Interviewer: A phenylalanine sits on a helix of our target, among exposed leucines. The protein is an HPr family phosphocarrier from Roseburia porci, and the binder is a nanobody, numbered sequentially along its chain.

Target: MPTGIYLIRSEKRKVRWVSMYIRLDSVEKVKEFVNNIQSCEGEIDLISGRYEVDGKSLLGVFSLDLTKPIEVRVQKDDMTGQLEQMLCRYST

Starting nanobody: EVQLVESGGGTVQPGGSLRLSCEVSGTSVLDAVAGWDRQAPGKQRELVATIAPKDRLYYADSVKGRFAISRDKDKNTVYLEMNNLKPEDTAVYYCDVITESARTGRWTESWGQGTQVTVSS

Co-folded model of the target and the binder:
Amino acid sequence: MPTGIYLIRSEKRKVRWVSMYIRLDSVEKVKEFVNNIQSCEGEIDLISGRYEVDGKSLLGVFSLDLTKPIEVRVQKDDMTGQLEQMLCRYST
Amino acid sequence: EVQLVESGGGTVQPGGSLRLSCEVSGTSVLDAVAGWDRQAPGKQRELVATIAPKDRLYYADSVKGRFAISRDKDKNTVYLEMNNLKPEDTAVYYCDVITESARTGRWTESWGQGTQVTVSS
């Protein structure tokens, strides 16, 4: 279930997540990606296999296997049109 | 302050080998992304090799199978072994290191002054 189920005090609402896949298959793409999302609000998580890292951490992103597609996970309310457009530049 | 000192450059015949070294001070090579770029006369600077956390290695297609990047924690040094050298490998080679500030979360890149490698028959 891609939509997250998390506690909102005394509420039945759940935090919803959206995801898409990207490929960061060069050092330059990693640098550009991290620079572009540094100013974005909210958490942007990168998942590859069982590893999850902060997408705003250059060293974290470099610790992933960059030869494989990477899942980007963002809370639905944080997925602005600008962020979506930027992520599509790296989409698989 | 991060400082990088390259050495090991020189002139060799085609097919020869060289080992470049980059001594790093001011940060640990294990906590960084390190690599080598090169720039030949009249050409743009080209990424050659990168070593990243968890020993992930990346090479330019032109050097795969001939060059090997490594690092030594005890000497805090990054190496580039260059084998089967060709005239097109002639360039100034630059070591670089990328670190993140724990204080700000921003990353910075540092590089050395370069070392000349010349492959001539």

How do they meet?

Designer: That phenylalanine is the target's Phe62, and with Leu58 and Leu59 it forms a greasy patch covered by the nanobody's CDR loops. The target's Val27 and Lys31 lie on another helix. Every structure and outcome here is computed, and none is measured.

Interviewer: The starting nanobody is our working design, and all edits are to the binder. Does arginine in place of both Tyr58 and Glu109 make it better or worse?

Designer: Far worse, by prediction. Tyr58 in CDR2 rests on the target's Leu66, and Glu109 in CDR3 forms a salt bridge with its Lys31. The mutant has no reliable placement. Arginine facing lysine may repel, but either edit could be responsible.

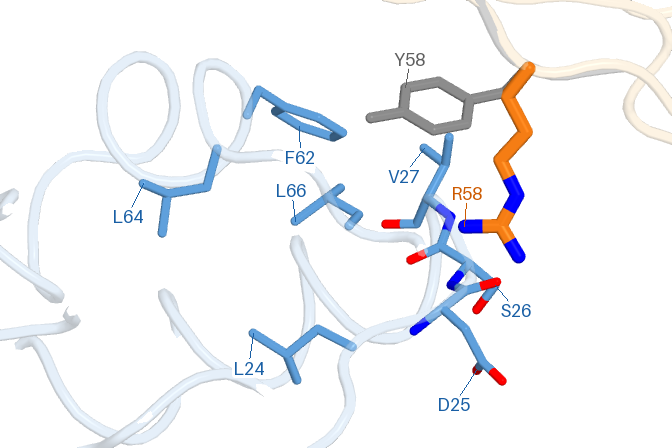
Arginine in place of Tyr58, overlaid on the earlier pose near the target's Val27, Phe62 and Leu66, with the old side chain gray, the new orange and target residues blue. The close-ups each come from a single predicted structure, whose polar contacts are dashed; the text counts only contacts that most of the models share.

Interviewer: With proline in place of Val33, does it hold on as well?

Designer: No, its predicted hold is much weaker. Val33 in CDR1 lies against the target's Leu59 and Phe62, and with proline no convincing complex emerges. Proline is nonpolar too, but its ring restricts the backbone and probably cannot reproduce valine's fit.

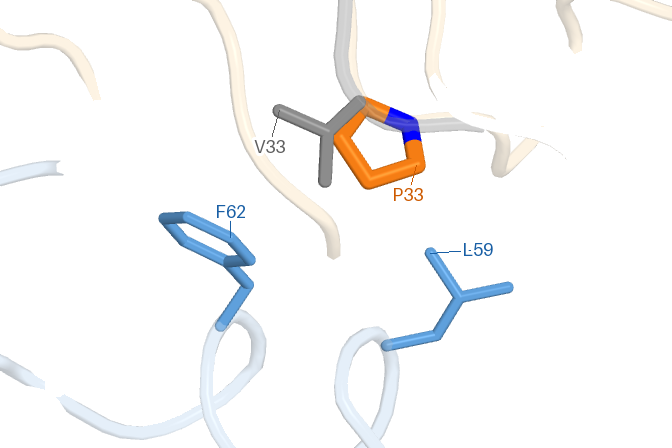
Proline in place of Val33, overlaid on the earlier pose beside the target's Leu59 and Phe62.

Interviewer: Suppose we have asparagine in place of Asp31 and aspartate in place of Pro53. A poorer binder?

Designer: Yes, a poorer one in the model. Asp31 in CDR1 only grazes the target's Leu59, while Pro53 in CDR2 brushes Leu59, Phe62 and Ser63. The mutant's pose is uncertain. A charge beside that greasy patch may be costly, though the edits aren't separated.

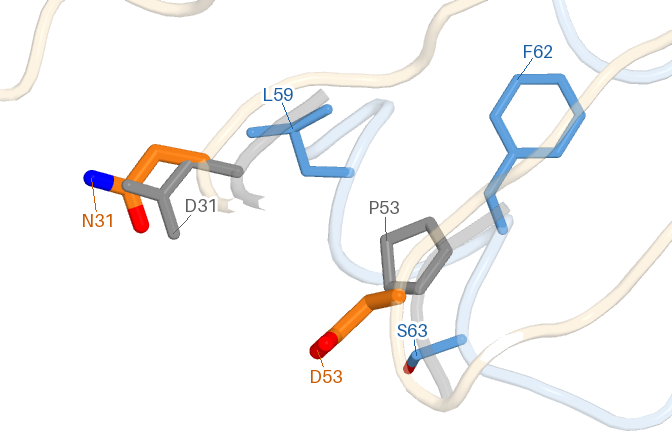
Aspartate in place of Pro53 and asparagine in place of Asp31, with the target's Leu59, Phe62 and Ser63.

Interviewer: Does glutamate in place of Ile98 improve affinity?

Designer: No, predicted affinity drops sharply. Ile98 in CDR3 presses against the target's Leu58, whereas the mutant finds no settled position. A carboxylate there would likely give up water and get no compensation from leucine.

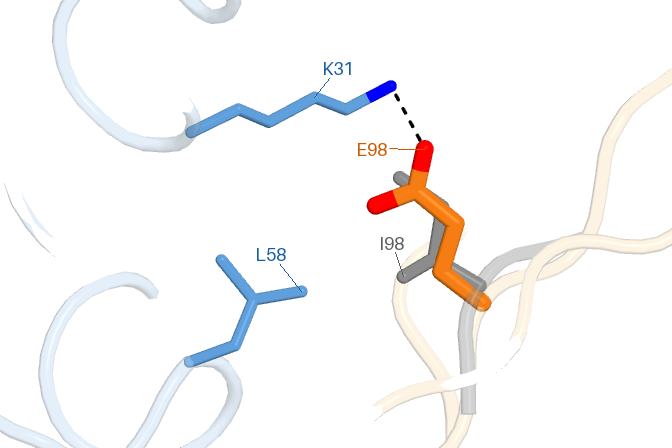
Glutamate in place of Ile98, with the target's Lys31 and Leu58.

Interviewer: Would phenylalanine in place of Trp107 tighten or loosen the grip?

Designer: Loosen it, the prediction says. Trp107 in CDR3 lies across the target's Lys31 and Leu58. Phenylalanine leaves the docking in doubt, which suggests that an aromatic ring alone is insufficient. It is smaller and lacks tryptophan's ring NH.

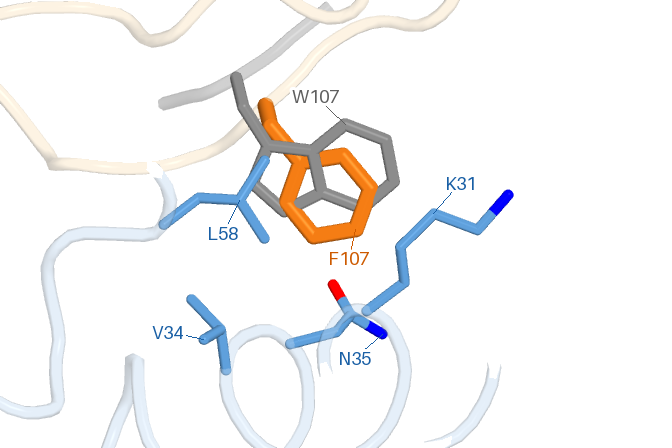
Phenylalanine in place of Trp107, with the target's Lys31, Val34, Asn35 and Leu58.

Interviewer: Rate tryptophan in place of Tyr58, together with isoleucine in place of Trp107.

Designer: Very harmful to predicted binding. The original rings cover the target's Leu66, Lys31 and Leu58, and the mutant gives no trustworthy pose. Shrinking Trp107 could be enough to explain that, so we learn little about tryptophan at 58.

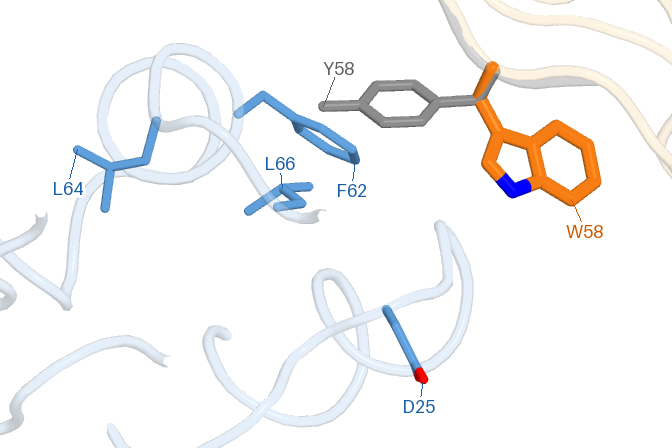
Tryptophan in place of Tyr58, overlaid on the earlier pose near the target's Asp25, Phe62, Leu64 and Leu66.

Interviewer: Is the binder better or worse with valine in place of Ala32?

Designer: Neither; it is predicted to stay comparable. Both side chains at this CDR1 position just skim the target's Leu59, so the extra bulk apparently buys nothing. Alanine stays.

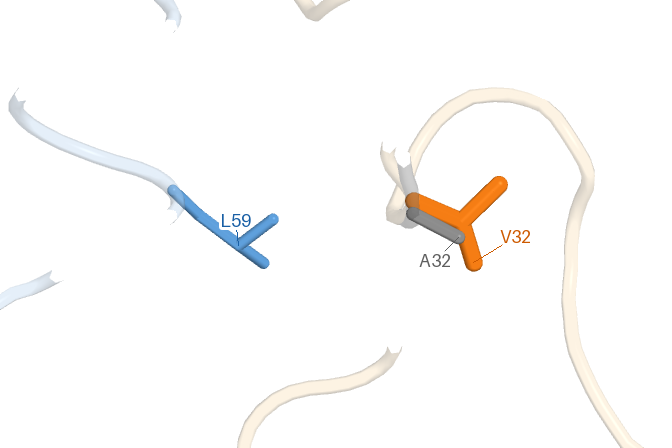
Valine in place of Ala32, beside the target's Leu59.

Interviewer: Does the mutant with leucine in place of Arg56 hold on as before?

Designer: No, it is expected to hold less well. Arg56 in CDR2 lies along the target's Ser63, Leu64 and Asp65, hydrogen bonding to the backbone of Ser63 and Leu64. Leucine's side chain cannot donate such bonds, which may be why the pose becomes unreliable.

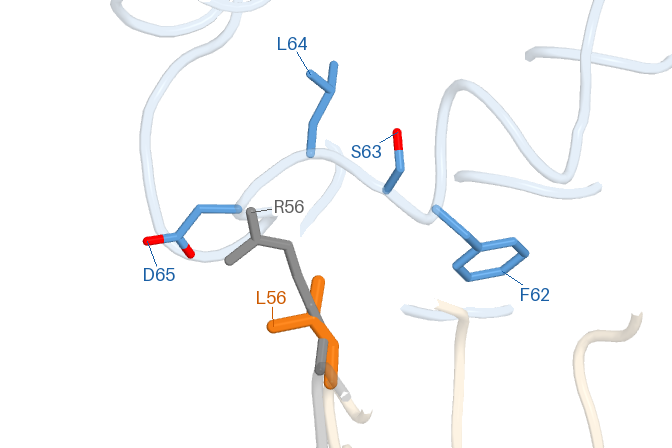
Leucine in place of Arg56, with the target's Phe62, Ser63, Leu64 and Asp65.

Interviewer: Suppose proline is present in place of Ala102. Is binding poorer?

Designer: No, about as good in the prediction. Neither residue makes lasting contact with the target, and CDR3 seems to tolerate the stiffer backbone here. The edit isn't kept.

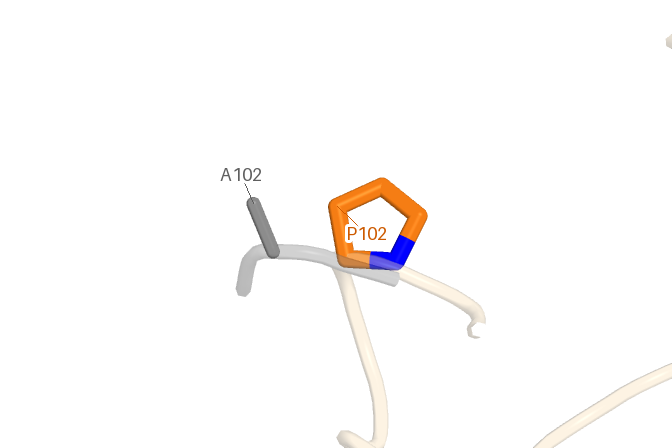
Proline in place of Ala102, with no target residue near enough to draw.

Interviewer: Does affinity improve with arginine in place of Tyr58 and glutamine in place of Glu100?

Designer: No, computed affinity falls steeply. Glu100 in CDR3 hydrogen bonds to the target's Ser57 and the backbone of Leu58 and Leu59. Such exposed backbone NH groups generally suit a carboxylate better than a neutral amide. But Tyr58's ring against Leu66 goes too, so the unresolved pose can't be pinned on either edit.

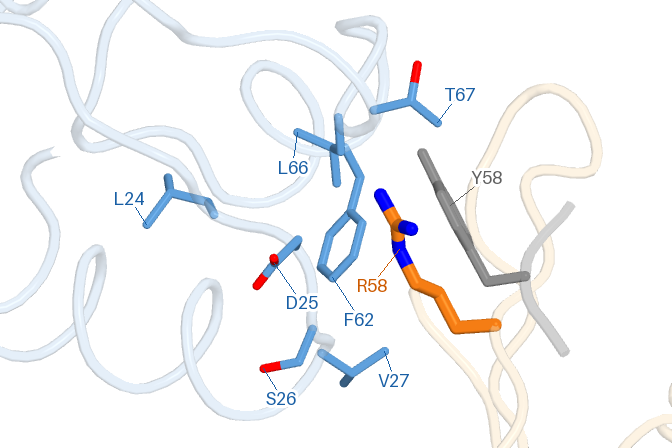
Arginine in place of Tyr58, with the target's Asp25, Val27, Phe62, Leu66 and Thr67.

Interviewer: Arginine in place of Ile98 and glutamine in place of Trp107: tighter or looser?

Designer: Much looser, as modelled. Both original residues shelter the target's Leu58, and the mutant has no dependable binding position. Polar replacements presumably cover leucine poorly, consistent with glutamate at 98.

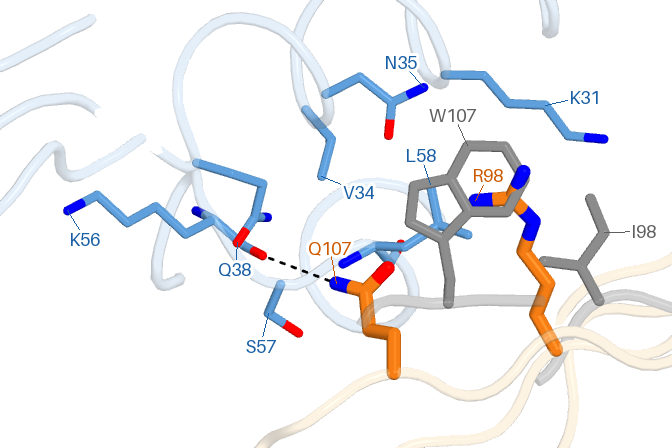
Glutamine in place of Trp107 and arginine in place of Ile98, with the target's Lys31, Asn35 and Leu58.

Interviewer: How do you rate glycine in place of Val33 with tyrosine in place of Arg56?

Designer: Very harmful, going by the prediction. Glycine has no side chain to meet the target's Leu59 and Phe62, and tyrosine is unlikely to match arginine's bonds to Ser63 and Leu64. No clear pose remains, and either loss could account for it.

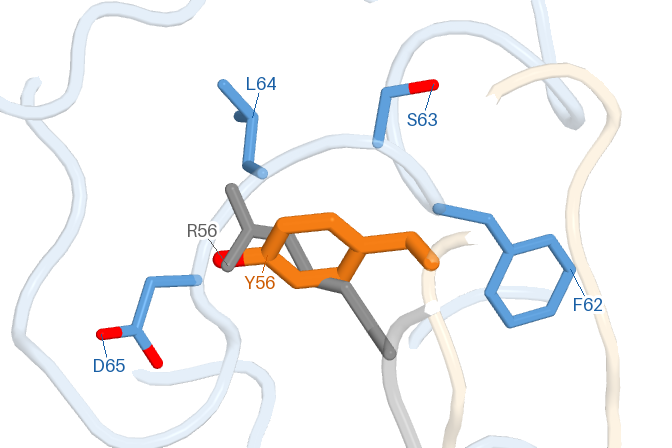
Tyrosine in place of Arg56, with the target's Phe62, Ser63, Leu64 and Asp65.

Interviewer: Do serine in place of Val33 and valine in place of Ile98 give a better or worse binder?

Designer: A worse one, by prediction. Both edits trim nonpolar surface, serine opposite the target's Leu59 and Phe62, valine opposite Leu58. The mutant's placement is doubtful, perhaps because the patch needs a close fit. The working design is still the starting nanobody.

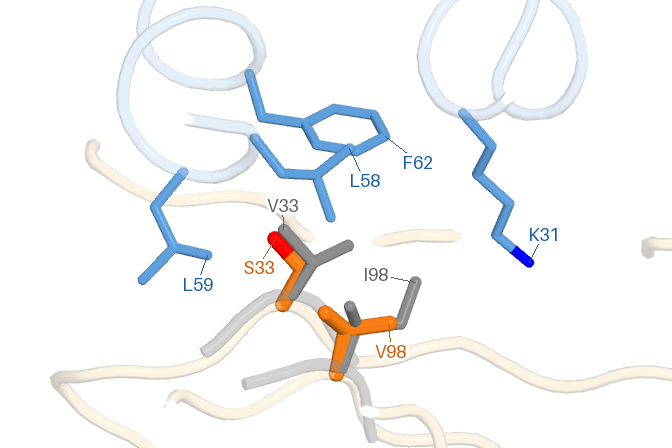
Valine in place of Ile98 and serine in place of Val33, overlaid on the earlier pose near the target's Leu58, Leu59 and Phe62.

Interviewer: With methionine in place of Pro53, does it hold on as well?

Designer: Yes, and far better in the prediction. Where proline only brushes the target's Leu59, Phe62 and Ser63, methionine settles against them, and its backbone hydrogen bonds to that of Phe62. The binder's Tyr58 also gains a bond to the backbone of the target's Leu66. A long, flexible, nonpolar side chain probably fills space that neither proline nor aspartate suits. This becomes the working design.

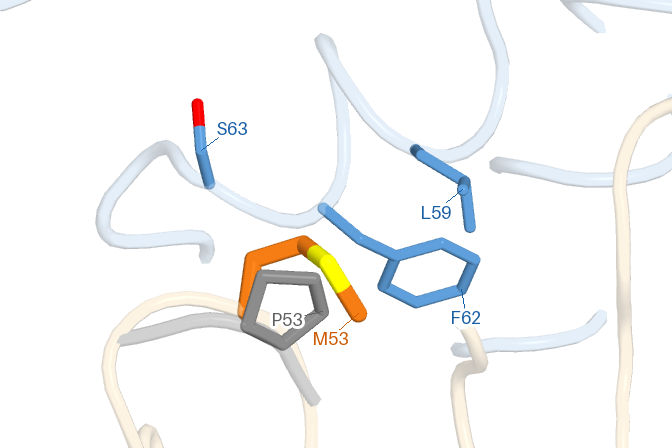
Methionine in place of Pro53, with the target's Leu59, Phe62 and Ser63.

Interviewer: Suppose we add leucine in place of Ala34 and glycine in place of Asp55. Is it poorer?

Designer: Yes, far poorer as computed. Neither original residue touches the target consistently, so contacts don't explain why the pose is lost. The nanobody's own loops may be disturbed. Both edits are dropped.

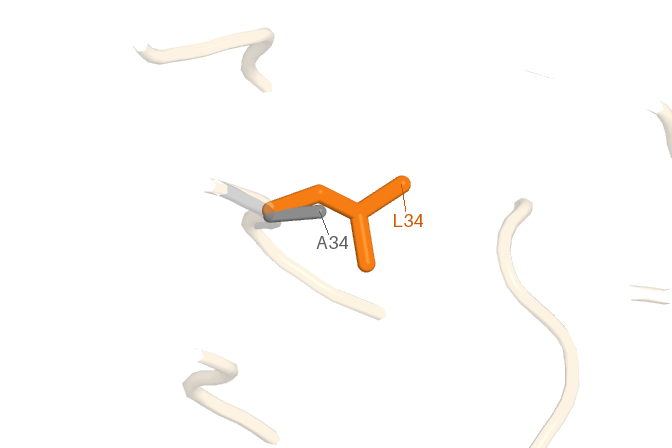
Leucine in place of Ala34, overlaid on the earlier pose, with no target residue close enough to show.

Interviewer: Do arginine in place of Lys54 and leucine in place of Gly105 improve affinity?

Designer: Yes, predicted affinity improves. Arg54 in CDR2 meets the target's Tyr51 and Ser63, just as lysine does. In CDR3, Gly105 hardly reaches the target's Gln38 and Lys56, whereas Leu105 leans on Lys56 and Ser57 and hydrogen bonds to Gln38 through its backbone. The new contacts are leucine's, but no mutant isolates its contribution. Both edits join Met53 in the working design.

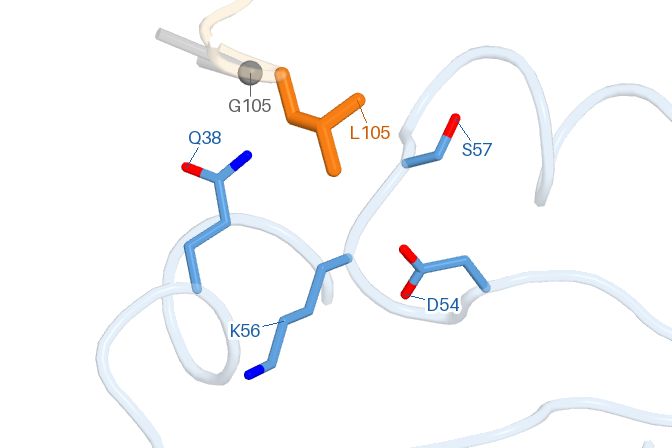
Leucine in place of Gly105, with the target's Gln38, Asp54, Lys56 and Ser57.

Interviewer: Would threonine in place of Trp107 tighten or loosen that grip?

Designer: Loosen it greatly, the model says. Trp107 now covers the target's Lys31, Asn35 and Leu58 and hydrogen bonds to Asn35; threonine keeps only Leu58. The binder's Val33 picks up contact with the target's Leu59, but hydrogen bonds vanish from Tyr58 to Leu64, Glu100 to Leu59 and Leu105 to Gln38. The large ring seems to steady the wider interface, so it stays.

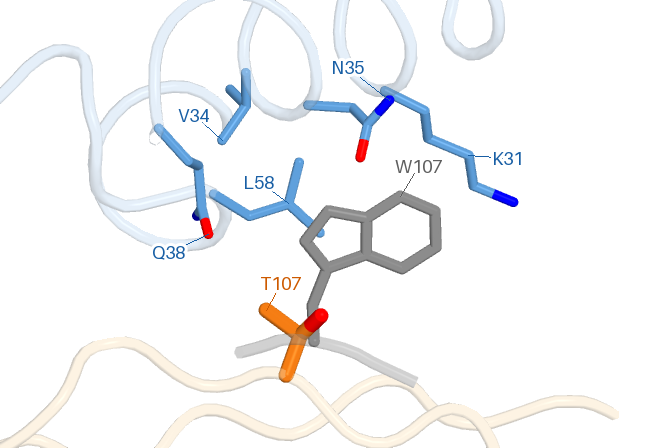
Threonine in place of Trp107, with the target's Lys31, Val34, Asn35, Gln38 and Leu58.

Interviewer: Which design is best overall?

Designer: The one carrying Met53, Arg54 and Leu105. It is predicted to bind far better than the start, with moderate confidence in its interface.

Final nanobody: EVQLVESGGGTVQPGGSLRLSCEVSGTSVLDAVAGWDRQAPGKQRELVATIAMRDRLYYADSVKGRFAISRDKDKNTVYLEMNNLKPEDTAVYYCDVITESARTLRWTESWGQGTQVTVSS

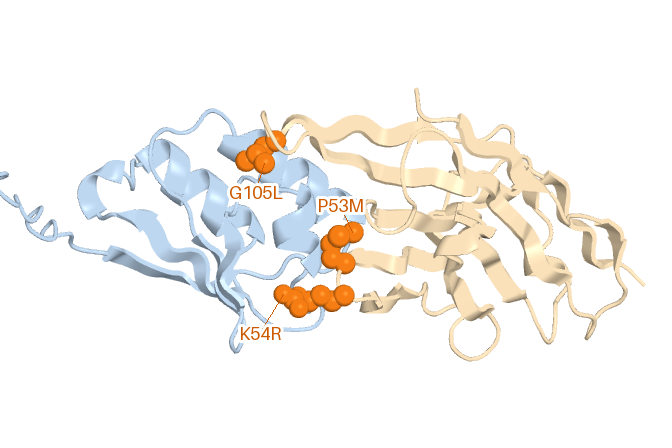
The final complex, target pale blue and binder pale orange, with side chains that differ from the start as orange spheres.

Interviewer: What does this target want from a binder?

Designer: The predictions favor close nonpolar cover for the target's Leu58, Leu59 and Phe62, supplied by the binder's Val33, Met53 and Ile98, with a full tryptophan at 107 reaching Lys31 and Asn35. Around that, they favor Arg56 bonding to the target's backbone at Ser63 and Leu64, and the pairing of Arg54 with Leu105.

The binder's Tyr58, Glu100 and Glu109 also look worth keeping, for their hydrogen bonds and the salt bridge to the target's Lys31, though none is changed alone. The predictions argue against charge facing the greasy patch, proline at 33, anything smaller at 107 and loss of arginine at 56. They also advise caution away from the interface, since the pair at 34 and 55 does poorly despite having no steady contact to lose.